# Exploring a nanobody interface with a MATH domain protein

The target is a MATH domain-containing protein from Brassicaceae.

Target sequence: MVLKVYPNGDGVGVGNSLSLYLLSESNEKDYVRAKLRVLNQVPSNNVEKQVEGWPNAAENGWGFEKFIPLADLKDASKGFVVEDLLEVEVEIIAFSKTDSF

Starting nanobody, with both chains numbered sequentially: EVQLVESGGGLVQPGGSLRLSCAASGRTSSILDVGWFRQAPGQEREFVALIDWSGGSTDYSDSAKGRFTISRDNAKNTVYLQMNSLKPEDTGVYFCAAQLRGDRPHLYWGQGTQVTVSS

All structures and outcomes here are computed, and none has been checked by experiment.

## 1. G35S, T58L, R104Y and L107M

These replacements span the binder's three CDR loops. The starting design, our initial baseline, has no reliable placement on the target, so the old residues have no known partners. This mutant's predicted binding is weaker than the baseline's. Its placement is also uncertain, leaving the drop unexplained.

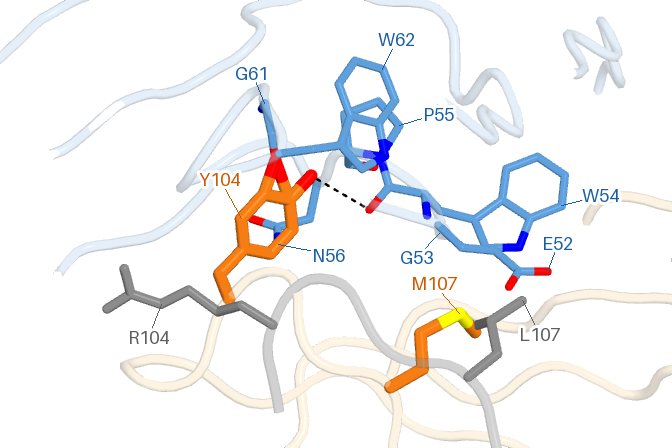
R104Y and L107M near target Glu52, Trp54 and Trp62, with old side chains gray, new ones orange and target residues blue. Here and below, any dashes link polar atoms that lie close in one sampled model; the text follows the consensus of the predictions, so the two can differ.

## 2. A97W

The binder's small Ala97, at the start of CDR3 and without assignable contacts, becomes tryptophan. Relative to the baseline, A97W weakens the predicted association. No dependable binding geometry emerges to show why.

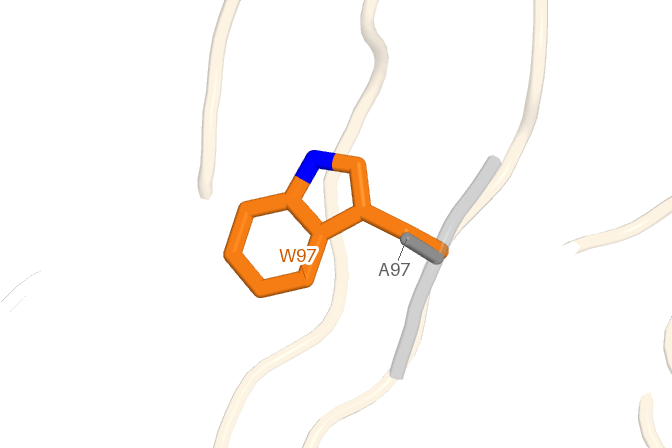
A97W, with the old binder overlaid on the new pose and no target residue close enough to draw.

## 3. G35R

Binder Gly35 in CDR1, also without known partners, gains a long, positive side chain. The modelled complex is likely looser than the baseline's. The orientation remains unresolved, so the cause is unknown.

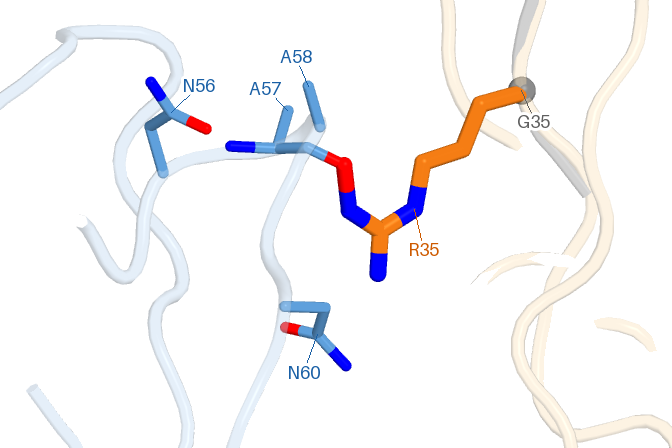
G35R near target Asn56, Ala57, Ala58 and Asn60, with the old binder overlaid on the new pose.

## 4. D59R

This replacement reverses the charge of binder Asp59 in CDR2, whose contacts are undefined. Predicted binding is far stronger, and the mutant becomes the baseline.

The nanobody now has a credible placement. Arg59 forms a salt bridge with target Glu28, hydrogen-bonds to the backbones of Glu28 and Thr98 and to the Thr98 side chain, and rests against Asp99. Arginine's positive charge and multiple hydrogen-bond donors plausibly suit these acidic loops, which would repel aspartate.

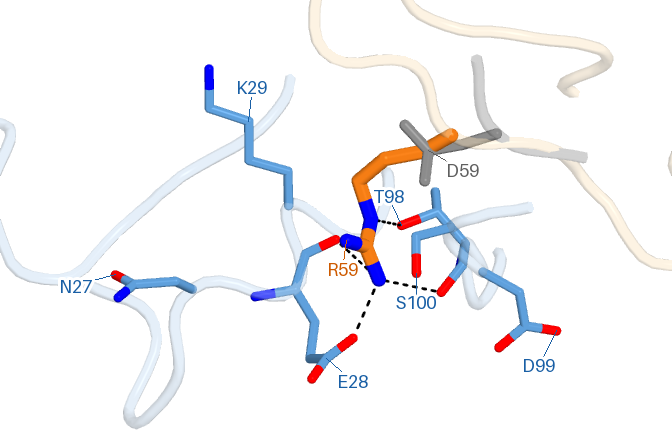
D59R beside target Glu28, Lys29, Thr98 and Asp99.

## 5. L32F

Binder Leu32 in CDR1, which only grazes target Glu59, becomes phenylalanine. L32F weakens the predicted association relative to the baseline. The ring merely brushes target Lys29 and Glu59, charged neighbors that probably offer a large hydrophobic group little.

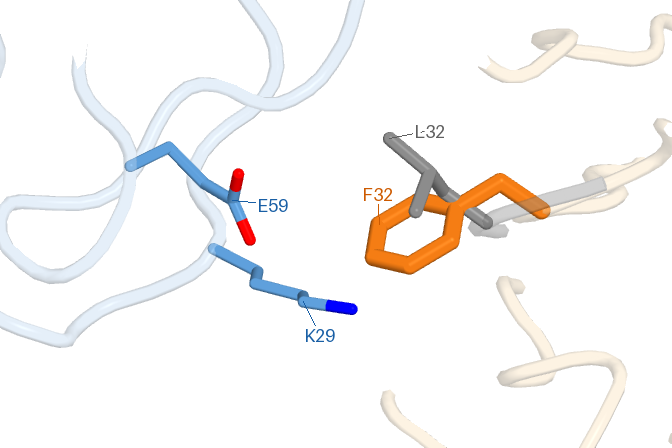
L32F near target Lys29 and Glu59.

## 6. V34Y, L50W, R59K and R104F

In the baseline, binder Val34 skims target Trp54, Leu50 lies against Lys29 and Trp54, Arg59 links Glu28 and Thr98, and Arg104 brushes Gly61 and Gly63. With all four replaced, the modelled complex is likely much looser. The binder can no longer be placed reliably. Three new aromatic side chains may crowd the interface, but their effects cannot be separated from losing Arg59.

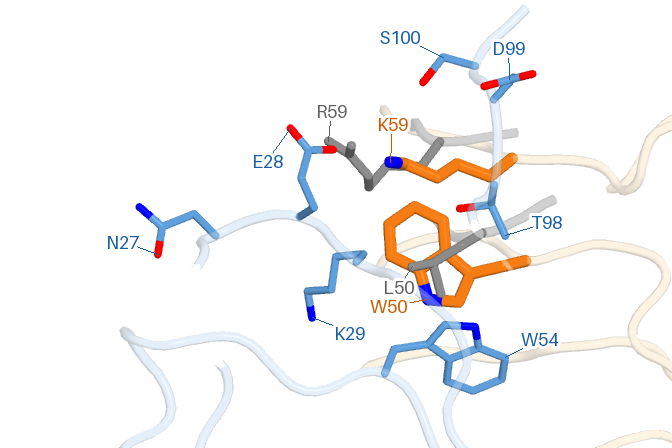
R59K and L50W with target Glu28, Lys29, Trp54 and Thr98.

## 7. L107W

Binder Leu107 in CDR3 sits against target Glu52, Gly53 and Trp54. With tryptophan here, predicted binding is far weaker than the baseline's. The defined binding arrangement disappears, suggesting that the surface over Gly53 fits leucine but cannot accommodate a double ring.

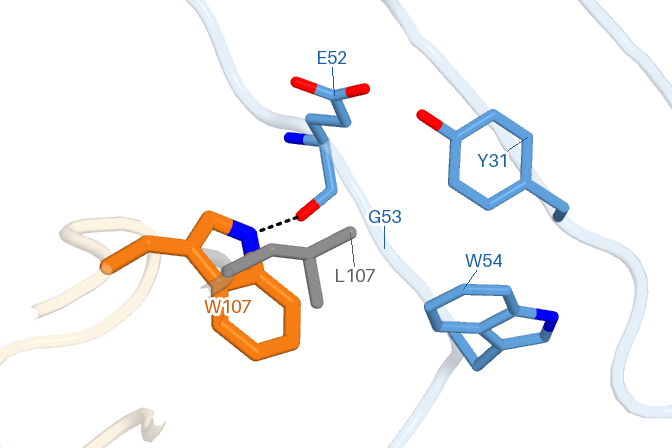
L107W beside target Tyr31, Glu52, Gly53 and Trp54.

## 8. G35P

Binder Gly35, now in slight contact with target Trp54, becomes proline. The replacement greatly weakens the predicted association, and the placement becomes uncertain. Proline restricts the backbone and removes an amide hydrogen, which may distort the end of CDR1.

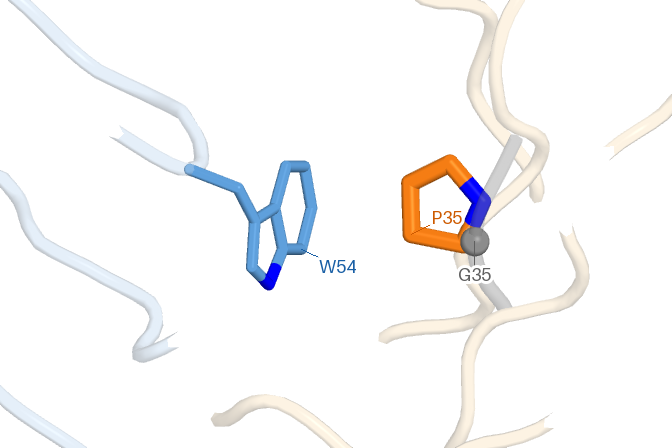
G35P next to target Trp54.

## 9. R59S

Serine replaces binder Arg59, the link between target Glu28 and Thr98. The modelled complex is likely looser than the baseline's. Ser59 keeps only packing against Thr98, apparently lacking the reach and charge to engage both loops.

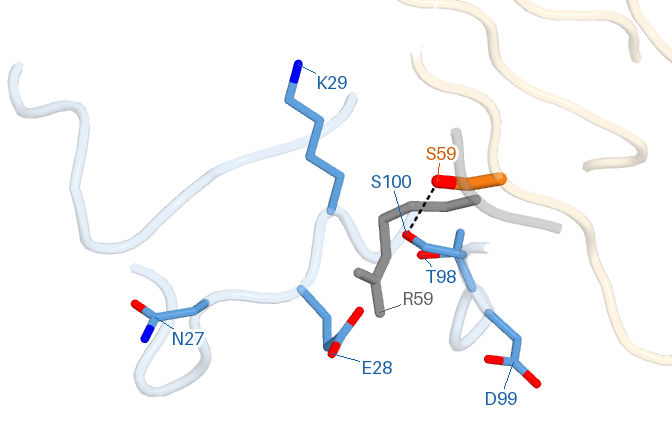
R59S among target Glu28, Thr98 and Asp99.

## 10. R59K

Lysine preserves the positive charge that binder Arg59 presents to target Glu28. Predicted binding is weaker than the baseline's. Lys59 lies along target Lys29, Thr98 and Asp99 without the salt bridge or hydrogen bonds. Charge alone seems insufficient, and arginine's broad guanidinium group probably matters.

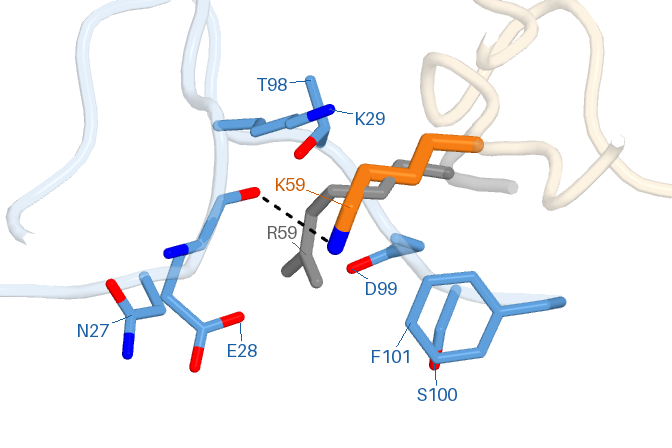
R59K with target Glu28, Lys29, Thr98 and Asp99.

## 11. V34P, L50I, D52P and R104G

Binder Leu50 contacts target Lys29 and Trp54, while Val34, Asp52 and Arg104 lightly touch Trp54, Lys29 and the Gly61/Gly63 pair, respectively. Together, the replacements greatly weaken the predicted association.

Ile50 retains only Trp54, Pro52 still grazes Lys29, and Pro34 and Gly104 have no lasting contacts. Binder Arg59 stops packing against target Glu28, although His106 gains a backbone hydrogen bond to target Glu52. Two prolines and a glycine may reshape the loops, but no single replacement can be blamed.

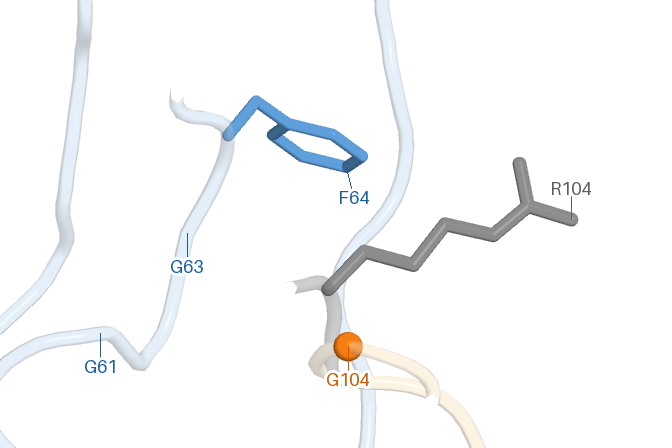
R104G near target Gly61, Gly63 and Phe64.

## 12. R59W

Tryptophan puts a large aromatic surface where binder Arg59 bonds to target Glu28 and Thr98. The modelled complex is likely looser than the baseline's. Trp59 spreads across target Lys29, Thr98, Asp99 and Ser100, but this packing apparently cannot repay the lost polar bonds.

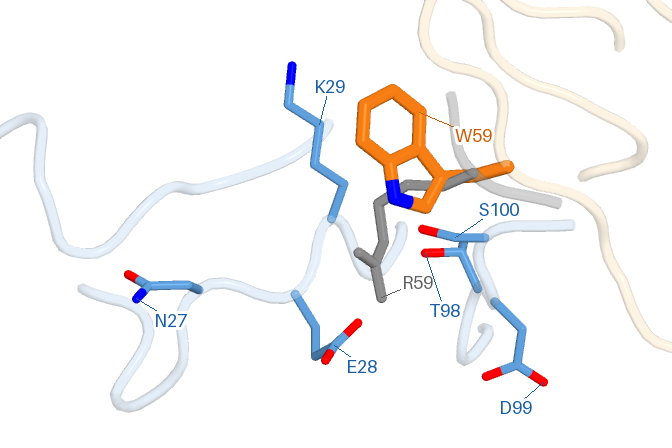
R59W beside target Lys29, Thr98, Asp99 and Ser100.

## 13. R59H

Histidine offers a shorter, mostly neutral substitute for binder Arg59 at target Glu28 and Thr98. This mutant's predicted binding is weaker than the baseline's. His59 contacts Thr98 and hydrogen-bonds to target Ser100, but misses Glu28. Like serine, lysine and tryptophan, it does not reproduce arginine's network, which probably explains all four results.

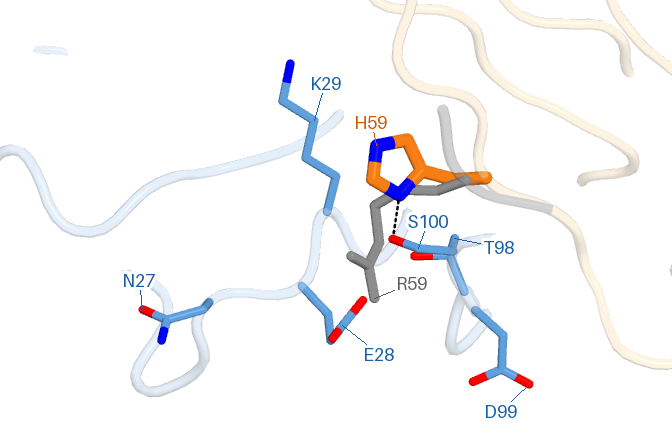
R59H with target Glu28, Thr98 and Ser100.

## 14. L32E, V34S, G55S and P105S

Binder Leu32 and Val34 graze target Glu59 and Trp54, respectively, and Gly55 has no persistent partner. Pro105 in CDR3 nestles against target Val51, Trp62 and Phe64, with a backbone hydrogen bond to Glu52. The replacements strengthen the predicted association, and all four enter the baseline.

Ser105 keeps the backbone bond and the Phe64 contact, Ser34 still skims Trp54, and Glu32 and Ser55 make no regular contacts. Meanwhile, the unchanged binder Asp52 gains a salt bridge with target Lys29. The loops may have settled more favorably, though the credit belongs to the set.

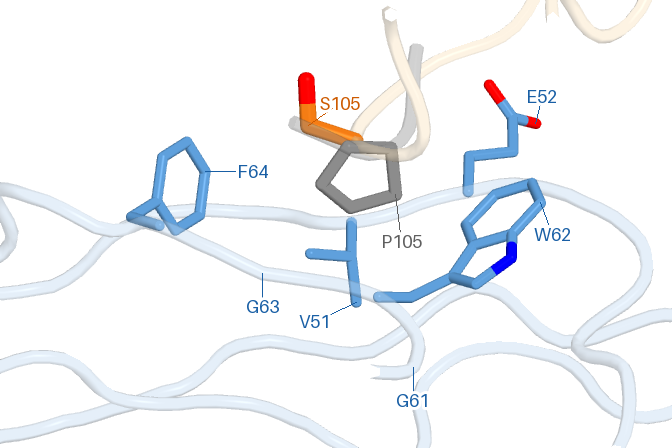
P105S near target Val51, Glu52, Trp62 and Phe64.

## 15. Q99N

Binder Gln99 in CDR3 leans on target Trp54 and Trp62 and hydrogen-bonds to the Trp54 backbone. Asparagine is one carbon shorter. The modelled complex is likely tighter, and Q99N joins the baseline.

Asn99 keeps only the Trp62 contact, but binder Leu107 now reaches Trp62 too, and Arg59 adds packing against target Lys29. The shorter side chain may let its neighbors fit better, outweighing the lost hydrogen bond.

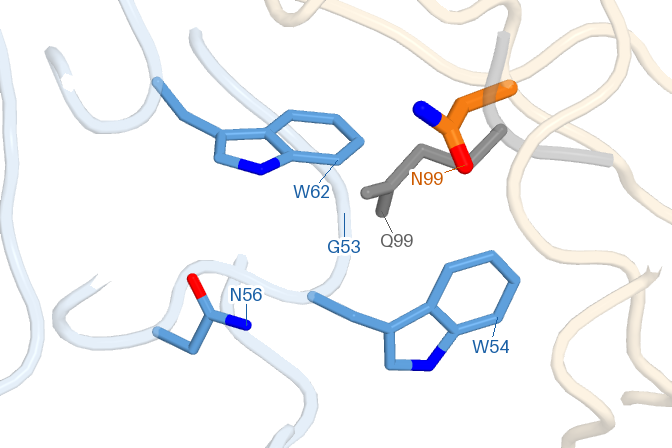
Q99N with target Gly53, Trp54, Asn56 and Trp62.

## 16. L50E, R59Y, R104Y and H106M

Binder Leu50 covers target Lys29 and Trp54, and Arg59 holds Glu28 and Thr98. Arg104 now rests on target Trp62 and bonds backbone to backbone with Gly63, while His106 brushes Glu52 and Trp62. This mutant's predicted binding is far weaker than the baseline's, and its placement is unreliable. Losing Arg59 and putting a charge against Trp54 are plausible causes, though neither is isolated here.

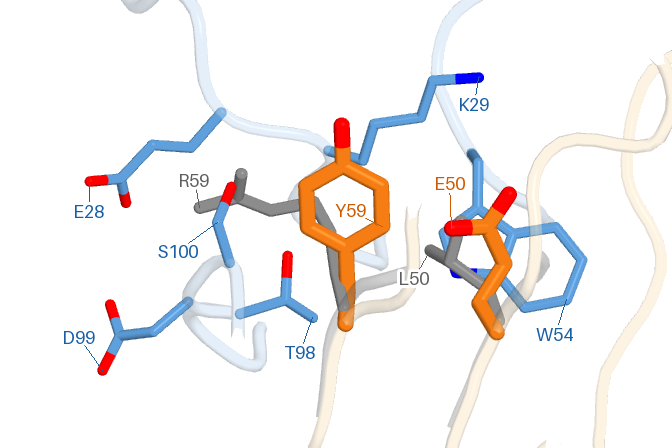
R59Y and L50E near target Glu28, Lys29, Trp54 and Thr98.

## 17. D33G

Binder Asp33 in CDR1 forms a salt bridge with target Lys29 and packs against Trp54. Removing its side chain greatly weakens the predicted association. Gly33 only grazes Trp54, binder Phe47 loses its Trp54 contact, and Arg59 loses its hydrogen bonds to target Thr98. Asp33 therefore seems to help position the wider interface.

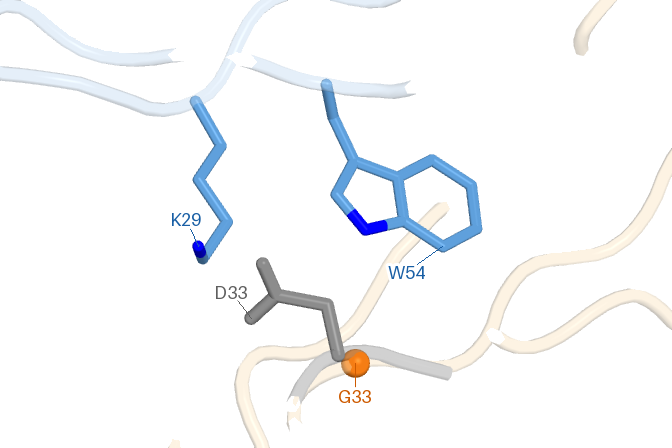
D33G beside target Lys29 and Trp54.

## 18. L107Y

Tyrosine replaces binder Leu107, which contacts target Glu52, Gly53, Trp54 and Trp62. The modelled complex is likely much looser than the baseline's, and no trustworthy placement remains. As with tryptophan, an aromatic ring appears too bulky for this spot.

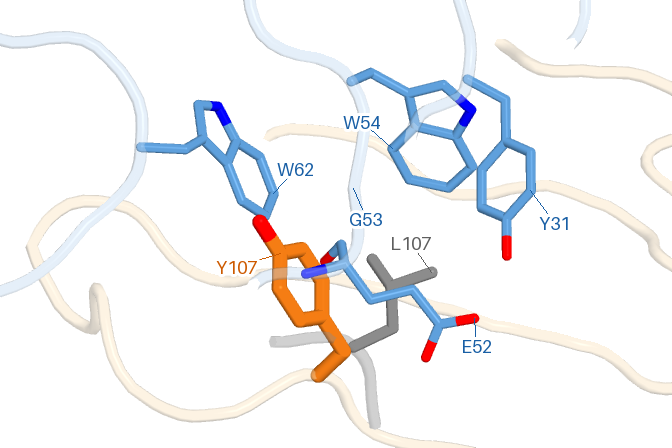
L107Y near target Tyr31, Glu52, Gly53, Trp54 and Trp62, with the mutant overlaid on the earlier design's pose.

## What this target wants from a binder

The best design is mutant 15, carrying L32E, V34S, G55S, D59R, Q99N and P105S. Its interface is modelled with confidence, and its predicted binding is far stronger than the starting design's.

Final sequence: EVQLVESGGGLVQPGGSLRLSCAASGRTSSIEDSGWFRQAPGQEREFVALIDWSSGSTRYSDSAKGRFTISRDNAKNTVYLQMNSLKPEDTGVYFCAANLRGDRSHLYWGQGTQVTVSS

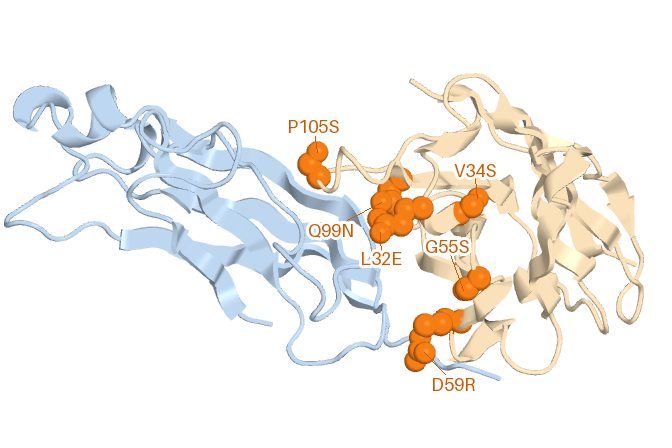
The final complex, with the target pale blue, the binder pale orange and side chains that differ from the start as orange spheres.

The predictions favor arginine at binder position 59, joining target Glu28 to Thr98, and an acidic residue at 33, facing target Lys29. Binder Asp52 also pairs with Lys29. Two framework salt bridges, never varied, join binder Glu44 to target Arg33 and binder Lys65 to target Asp99, while binder Tyr60 bonds to the Asp99 backbone.

Target Trp54 is modelled against hydrophobic side chains: binder Phe37, Phe47, Leu50 and Leu107, with both phenylalanines also meeting target Tyr31. In CDR3, the predictions prefer asparagine over glutamine at 99, beside target Trp62, and binder Arg104 and Ser105 make backbone hydrogen bonds to target Gly63 and Glu52.

The computed results argue against replacing binder Arg59, even with lysine, or stripping away the Asp33 side chain. They also disfavor tryptophan or tyrosine at 107, phenylalanine at 32 and proline at 35.